# Nanobody design against a Rhodospirillaceae DUF6898 protein

The nanobody covers a surface built mostly from β-strands on the DUF6898 domain-containing protein of a Rhodospirillaceae bacterium. Hydrophobic side chains lie beside glutamates and a lysine there, with a short loop and part of a helix at the edge. All structures and binding effects on this page come from prediction, not from experiment.

Target sequence: MARNTRPGRGSQRGSGASYLVEFQVIGASVKVSAIDPVSLLEVSIVGPASASEAELSRLAVRKLEYMLRKKAAPPDTRPGIKV

Starting nanobody (VHH): QVQLVESGGGLVQAGDSLRLSCAASGRISGIYTAAWFRQAPGKEREFVAAIGWDDGRTYYADSVRGRFTISKDNAKNTVNLRMNSLKSEDTAIYYCAASVLVPDDDSDDDEWKLYWGQGTQVTVSS

The two are predicted to dock like this:
Amino acid sequence: MARNTRPGRGSQRGSGASYLVEFQVIGASVKVSAIDPVSLLEVSIVGPASASEAELSRLAVRKLEYMLRKKAAPPDTRPGIKV
Amino acid sequence: QVQLVESGGGLVQAGDSLRLSCAASGRISGIYTAAWFRQAPGKEREFVAAIGWDDGRTYYADSVRGRFTISKDNAKNTVNLRMNSLKSEDTAIYYCAASVLVPDDDSDDDEWKLYWGQGTQVTVSS
């Protein structure tokens, strides 16, 4: 059975729990990347290496969730991030 | 107008390796992310691996981490999945997917769209 990548069908869970987060230390900084494996939207943030990973993860997920809301409608005409 | 074409599927034995390829073509301003998904009979489609196109950041489902490697070739607009130590549980149709920036003729901005390939069958026999 073909499955759509949209929420509300199948085993999709709410935001946060379904995201993948990766950390990369770059000198005194940490790059934190998060991806939604349903839409393939990816964001990243950079913070100090001394910052809490939990807090940096929360910030990355918040940025991802914000970007997902901005692209809620399929971009067949005008996406929500245009002028 | 963007097309994704997978190749490299087939029948192999457990423990074997296999390499899948996915080529993107059409009017493309850029690739944002690319990924592989799979769907086994009677199961939901599941995420396998993804790669960010700019920085090459890779993501893997826990079930394939350490065995599968996603990679990209910017010059050819291709994404590959090398699958090592294959198990019968890896049997599925594998789909390429990509989030692609395409020109929008009646807008002052390009558009992000998600495209899917047709799928390639991978069968792992014991």

Residues are numbered sequentially along each chain, not by an antibody scheme. In the starting model, the binder's Thr33, Ala35, Phe37, Ser99 and Leu114 surround target Leu40, while its Tyr59 lies across target Leu20, Glu22, Ile35 and Glu42. Every replacement is made in the binder, and each round is compared with the parent, the best design up to that point.

## Round 1

Tyr32 to Leu, Ala35 to Ser, Arg57 to Tyr and Ser107 to Arg are together predicted to impair binding. The variant has no reliable modelled pose, so only the old contacts can be described. In CDR1, Tyr32 rests on target Leu41 and Glu42, and Ala35 on target Leu40. In CDR2, Arg57 hydrogen-bonds to target Gln24, while Ser107 in CDR3 has no lasting contact. Losing a ring or placing a hydroxyl beside a leucine could be costly, but the effects cannot be separated.

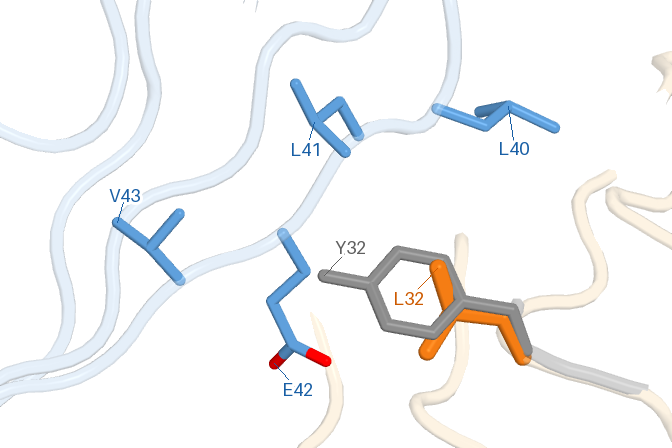
Tyr32 to Leu, overlaid on the parent's pose near target Leu40, Leu41 and Glu42, with the old side chain gray, the new one orange and target residues blue. Only one of the repeated predictions is pictured each time, with dashes for its possible hydrogen bonds; some don't hold up in repeat predictions, and the text doesn't count them.

## Round 2

With Tyr32 to Phe and Asp55 to Ser, predicted binding is essentially unchanged. The pose shifts, and Phe32 still lies against target Leu41 and Glu42 but lacks the tyrosine's hydrogen bond to the Glu42 backbone. In CDR2, Ser55 gives up a salt bridge to target Lys31 and also removes a negative charge from beside target Glu42. These effects may offset each other. The starting design remains the parent.

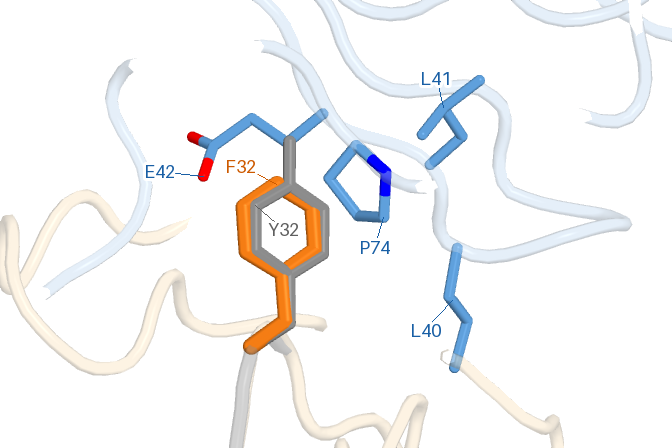
Tyr32 to Phe near target Leu41 and Glu42, with the old binder laid onto the new pose.

## Round 3

Tyr32 to Arg, Arg57 to Thr, Thr58 to Arg and Tyr59 to Phe give a design that is expected to be a much stronger binder. The pose shifts. In CDR2, Phe59 loses the tyrosine's hydrogen bond to target Glu42 but keeps its packing partners and adds target Ser33 and Ala34. Without a hydroxyl to satisfy, the ring may settle more fully onto the strands.

Thr57 stays on target Glu22 and lets go of Gln24, while Arg32 and Arg58 only graze the target. Elsewhere, the binder's Phe47 gains contact with target Leu40 and its Ser99 bonds to that leucine's backbone. No replacement can take sole credit, and all four pass into the new parent.

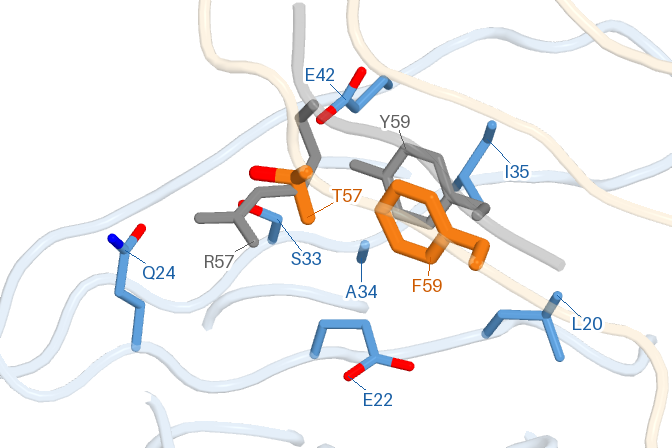
Tyr59 to Phe and Arg57 to Thr, with target Leu20, Glu22, Gln24, Ser33, Ile35 and Glu42.

## Round 4

The combination of Thr33 to Tyr, Gly52 to Asn, Asp108 to Thr and Asp110 to Trp is computed to be strongly unfavorable. Thr33 packs against target Leu40 and hydrogen-bonds to its backbone and to target Glu42. Tyr33 leans on target Ile35 and Glu42 and makes neither bond, which suggests that it is too bulky for the threonine's place. The other new side chains find no steady partner. The binder's Arg32 gains a salt bridge to target Glu42, but Phe59 loses target Ala34 and Glu42 while picking up Val21.

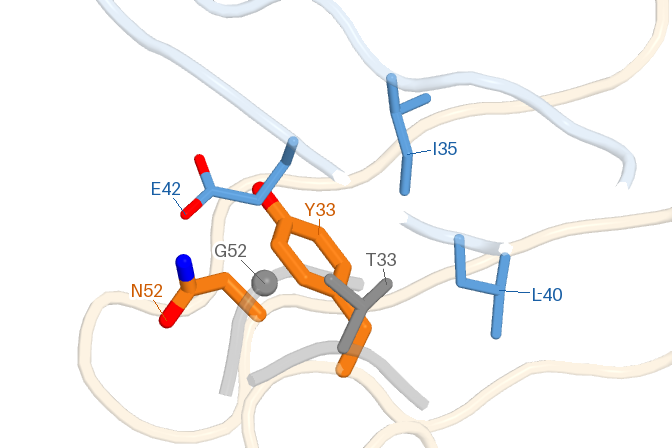
Thr33 to Tyr and Gly52 to Asn, with target Ile35, Leu40 and Glu42.

## Round 5

Ala98 to Lys and Asp109 to Gly, both in CDR3, are predicted to diminish binding. Position 98 has no steady contact before or after, and Gly109 loses only a glancing touch with target Lys70. The contacts do not explain this result.

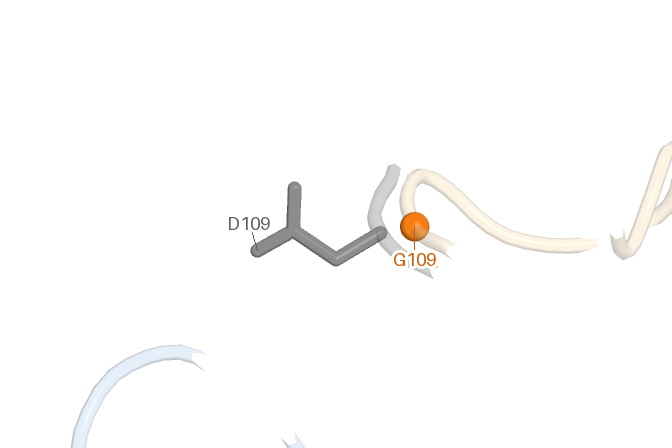
Asp109 to Gly, with the old binder laid onto the new pose and no target residue near enough to draw.

## Round 6

Carrying Ser99 to Arg and Leu101 to Ser in CDR3, the nanobody is predicted to bind more tightly. Arg99 gives up the serine's hydrogen bond to the target Leu40 backbone but lies along both Leu40 and Leu41. Arginine's long aliphatic stem can cover leucines while its charged tip stays hydrated, which may account for the gain. Ser101 drops a faint contact with target Lys71, and the binder's Phe47 leaves target Leu40. Both replacements are carried forward, their separate contributions unknown.

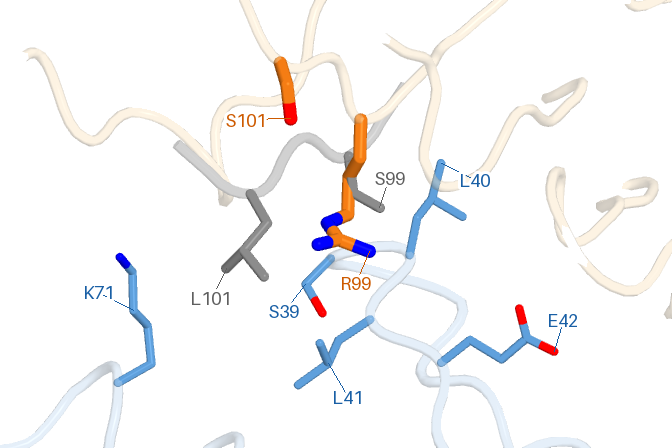
Ser99 to Arg and Leu101 to Ser, with target Ser39, Leu40, Leu41 and Lys71.

## Round 7

Phe59 to Tyr with Arg99 to Gln is predicted to impair binding severely. No dependable pose emerges. The pair returns a hydroxyl to the ring on the target's strands and shortens the side chain covering target Leu40 and Leu41. The starting design holds a pose with Tyr59, so the hydroxyl alone may not explain the loss.

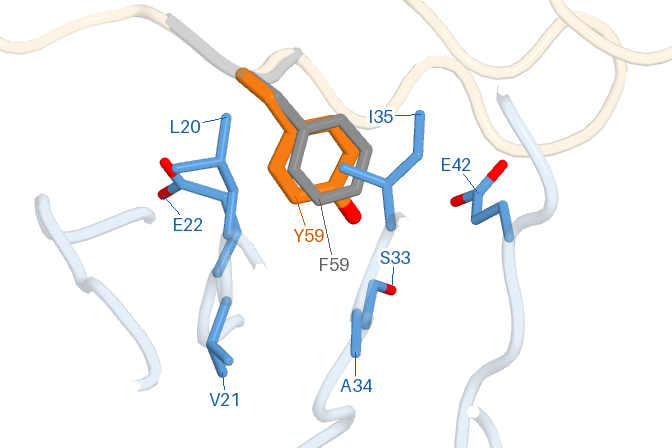
Phe59 to Tyr, overlaid on the parent's pose with target Leu20, Glu22, Ile35 and Glu42.

## Round 8

After Gly52 to Arg and Ala97 to Leu, the design is expected to be a weaker binder. Gly52 in CDR2 only brushes target Glu42, whereas Arg52 forms a salt bridge with it and a hydrogen bond to target Ser44. Leu97 in CDR3 settles against target Leu40, as does Phe47, and the binder's Arg32 and Thr33 gain polar links to target Glu42.

However, Arg52 sits close to the like charge of target Lys31, and Thr33 loses both its packing and its backbone bond at target Leu40. These costs appear to outweigh the added contacts.

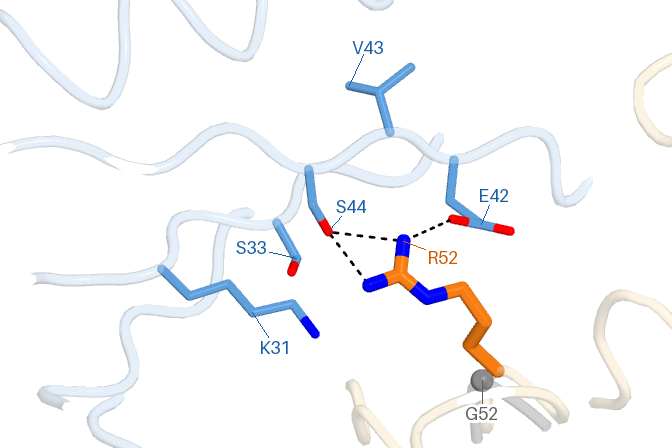
Gly52 to Arg, with target Lys31, Ser33, Glu42 and Ser44.

## Round 9

Gly52 to Val, Phe59 to His, Ala98 to Asn and Leu114 to His are jointly computed to be highly unfavorable. The binder's placement becomes uncertain. In the parent, Phe59 covers target Leu20 and Ile35, and Leu114 in CDR3 meets target Leu40, so the polar histidines probably suit these patches less well. Positions 52 and 98 make only light contact beforehand.

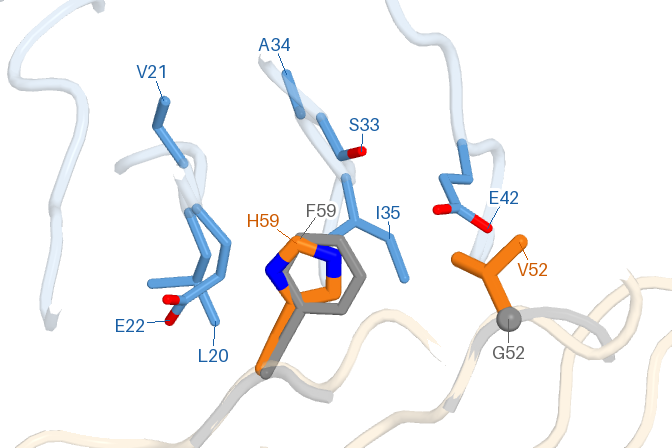
Phe59 to His and Gly52 to Val, overlaid on the parent's pose with target Leu20, Ile35 and Glu42.

## Round 10

A variant with Thr33 to Ile, Ala35 to Arg, Gly52 to Tyr and Phe59 to His is predicted to bind far more weakly. It has no trustworthy pose. Isoleucine lacks the threonine's hydroxyl, and arginine brings bulk and charge to the spot where Ala35 meets target Leu40. Tyr52 needs much more room than glycine, and His59 is more polar than the ring it replaces. Any of these could contribute.

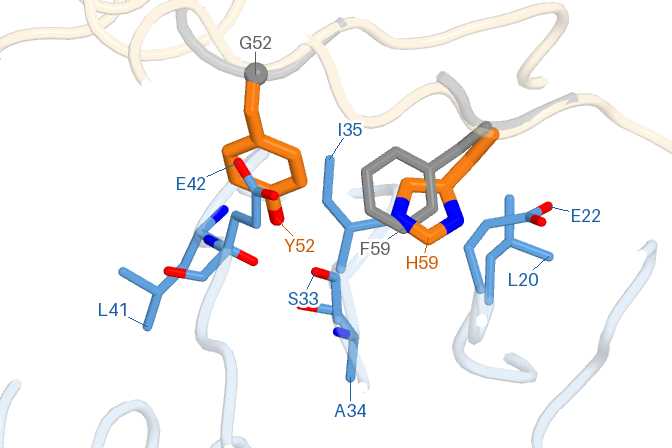
Phe59 to His and Gly52 to Tyr, overlaid on the parent's pose with target Leu20, Ile35, Leu41 and Glu42.

## Round 11

Gly52 to Tyr, Asp55 to Asn, Thr57 to Tyr and Trp112 to Phe are predicted to diminish binding sharply. The model cannot place this variant with confidence. Two large rings enter CDR2, one where Thr57 rests on target Glu22, and Asn55 lacks the charge that pairs with target Lys31. In CDR3, Phe112 offers less surface than the tryptophan that touches target Leu41 and Lys71. Crowding in CDR2 is one possible cause.

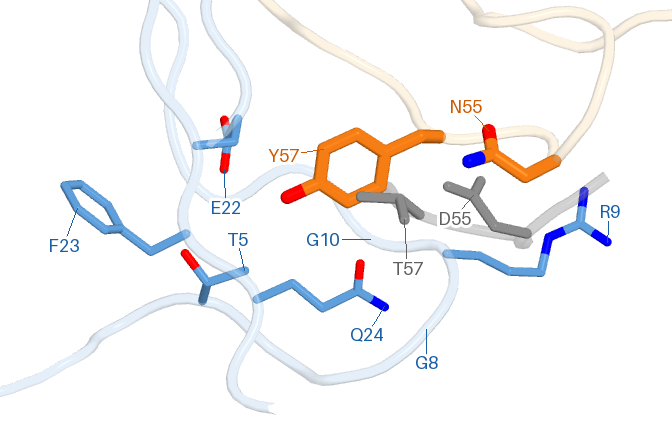
Thr57 to Tyr and Asp55 to Asn, with target Arg9, Glu22 and Gln24.

## Round 12

Thr33 to Gly plus Phe59 to Val is expected to make a much weaker binder. Both replacements shrink interface side chains, and no clear pose is found. Glycine has no side chain to lay on target Leu40, and valine is probably too short to span the strands from target Leu20 to Glu42.

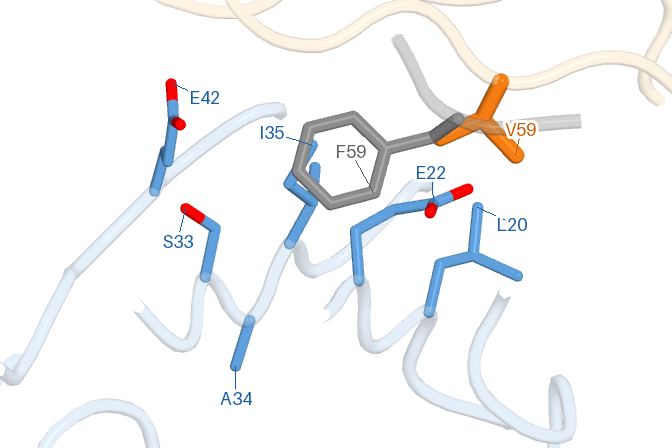
Phe59 to Val, with target Leu20, Glu22, Ile35 and Glu42.

## Round 13

Thr57 to Ala and Phe59 to Met are computed to be very unfavorable as a pair. The pose is again unresolved. Alanine trims the side chain that meets target Glu22. Methionine keeps position 59 hydrophobic, but its flexible chain may be a poor substitute for a flat ring on target Leu20 and Ile35.

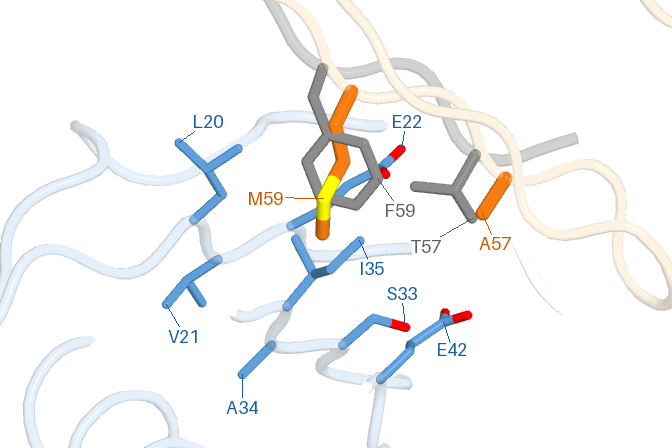
Phe59 to Met and Thr57 to Ala, with target Leu20, Glu22, Ser33 and Ile35.

## Round 14

Making Arg99 to His and Trp112 to Phe together is predicted to impair binding greatly. In the parent, both CDR3 residues touch target Leu41, with Arg99 also on Leu40 and Trp112 on Lys71. The smaller side chains may leave this edge of the site poorly covered, though there is no reliable pose in which to check.

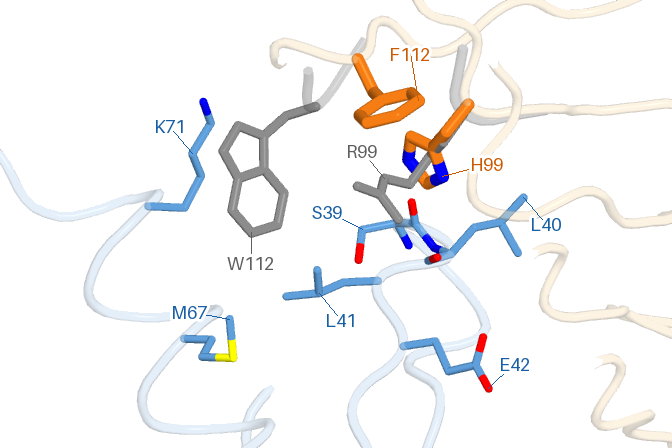
Arg99 to His and Trp112 to Phe, overlaid on the parent's pose with target Leu40, Leu41 and Lys71.

## Round 15

With Arg58 to Tyr and Phe59 to Leu, the nanobody is predicted to bind much more weakly. Its position on the target is left undetermined. Arg58 only skims target Glu22, so the lost ring at 59 is the likelier cause, although removing a positive charge near that glutamate could also matter.

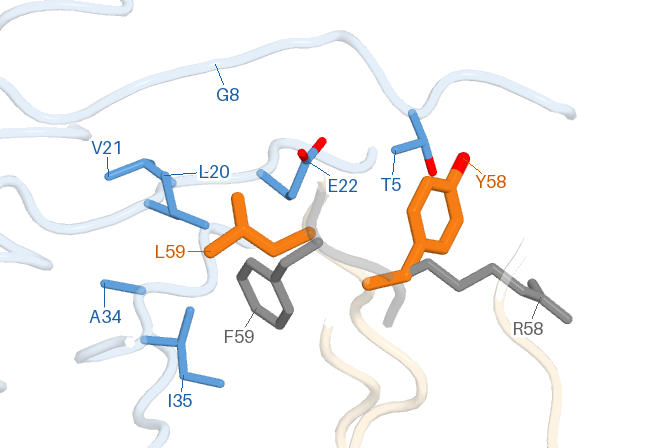
Phe59 to Leu and Arg58 to Tyr, overlaid on the parent's pose with target Leu20, Glu22 and Ile35.

## Round 16

Phe59 to Ile and Arg99 to Asp are predicted to diminish binding by a wide margin. No convincing pose results. A branched side chain replaces the flat ring on the target's strands, and a short carboxylate replaces the long stem on target Leu40 and Leu41. Both plausibly reduce nonpolar packing.

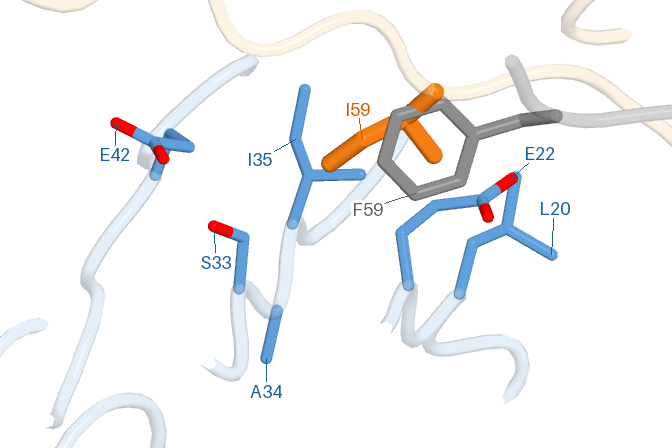
Phe59 to Ile, with target Leu20, Ser33, Ala34 and Ile35.

## Round 17

The design with Ala35 to Phe and Arg58 to Phe is expected to be a far weaker binder. It does not settle into a defined pose. Ala35 already reaches target Leu40 with just a methyl group, so a phenyl ring probably overfills the space. As in round 15, the charge of Arg58 near target Glu22 is also lost.

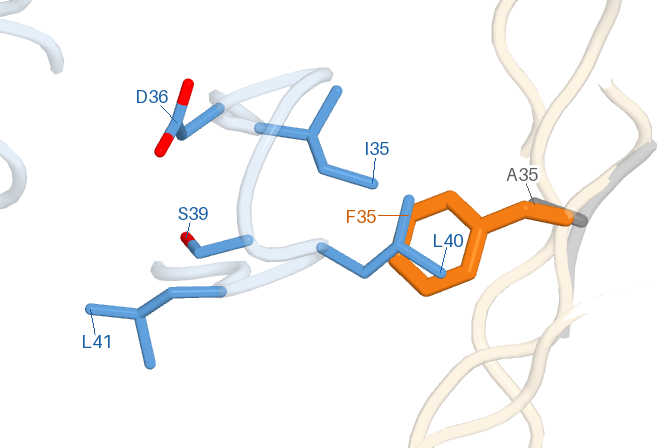
Ala35 to Phe, overlaid on the parent's pose with target Ile35, Ser39 and Leu40.

## Round 18

Arg32 to His and Asp55 to Gly are predicted to boost binding. Arg32 has no steady partner in the parent, whereas His32 packs against target Leu41 and Glu42 and hydrogen-bonds to the Glu42 backbone, much like the original tyrosine. Gly55 surrenders the salt bridge to target Lys31 but ends the like-charge encounter with target Glu42.

The binder's Arg65 gains contact with target Arg9 and a bond to the Gly8 backbone, and its Arg99 bonds to the backbone of target Ser39. The restored contacts at 32 are a plausible source of the gain, though neither replacement is tested alone. This variant becomes the parent.

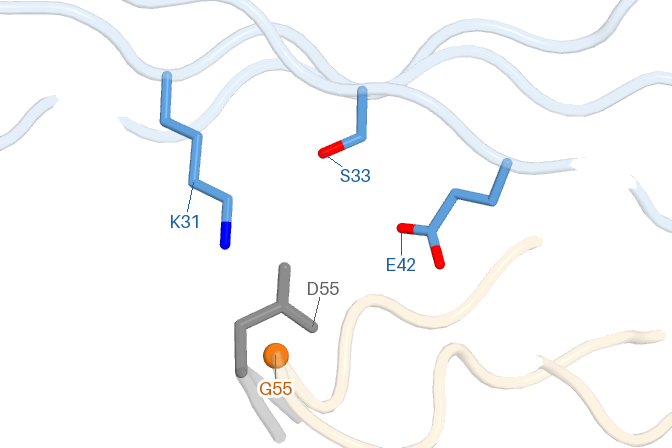
Asp55 to Gly, with target Lys31, Ser33 and Glu42.

## Round 19

Thr33 to Ile, Gly52 to Ser, Gly55 to Arg and Arg99 to Asn are computed to be strongly unfavorable in combination. Ile33 touches target Ile35, Leu40 and Glu42 but loses the bond to the Leu40 backbone. Asn99 bonds to that backbone, yet gives up the arginine's leucine packing and its bond to target Ser39.

Arg55 makes a salt bridge to target Glu42 and a hydrogen bond to Ser44 while pressing against the like-charged Lys31. Ser52, like the glycine, hardly touches the target. His32 also loses its hold on target Leu41 and Glu42, so the new bonds seem a poor exchange. The parent is retained.

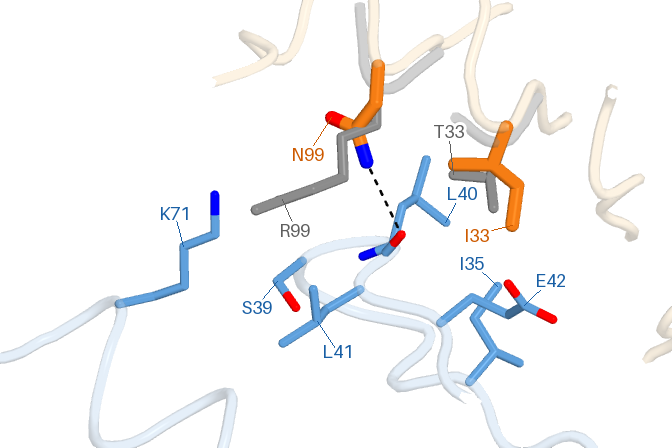
Arg99 to Asn and Thr33 to Ile, with target Ile35, Ser39, Leu40, Leu41 and Glu42.

## The best design

The round 18 design is the best overall. It has a confidently modelled interface and is predicted to bind far more tightly than the starting nanobody, from which it differs by His32, Gly55, Thr57, Arg58, Phe59, Arg99 and Ser101.

Final sequence: QVQLVESGGGLVQAGDSLRLSCAASGRISGIHTAAWFRQAPGKEREFVAAIGWDGGTRFYADSVRGRFTISKDNAKNTVNLRMNSLKSEDTAIYYCAARVSVPDDDSDDDEWKLYWGQGTQVTVSS

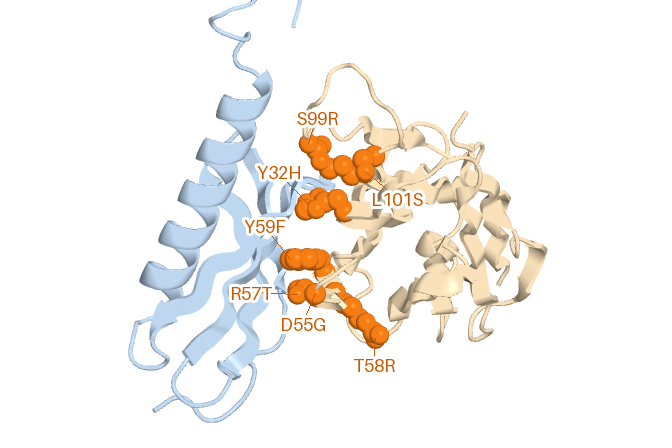
The final complex, with the target pale blue, the binder pale orange and side chains that differ from the start as orange spheres.

## What this target wants from a binder

The predictions favor close packing on two patches, with the caveat that every round changes several residues at once. The first patch centers on target Leu40, which the binder surrounds with Thr33, Ala35, Phe37, Arg99 and Leu114. The favored side chains are small and hydroxyl-bearing at 33, very small at 35, hydrophobic at 114 and long enough at 99 to reach target Leu41. Hydrogen bonds from His32, Thr33 and Arg99 to the target backbone secure this patch, and a ring with a polar group suits position 32.

The second patch spans target Leu20, Glu22, Ser33, Ala34 and Ile35. Here the predictions favor a flat, nonpolar phenylalanine at 59 with a compact threonine at 57. Framework residues add support, Phe47 on target Leu20 and Pro37, and Arg65 through a salt bridge to target Glu22.

The models argue against bulk at 33, 35 and 52, aliphatic side chains or histidine at 59, and exchanging Arg99 for shorter polar residues. Glycine is favored at 52 and 55, where a charge that attracts target Glu42 or Lys31 risks repelling the other. In these predictions, an added salt bridge does not make up for lost packing and backbone bonds along target Leu40 to Glu42.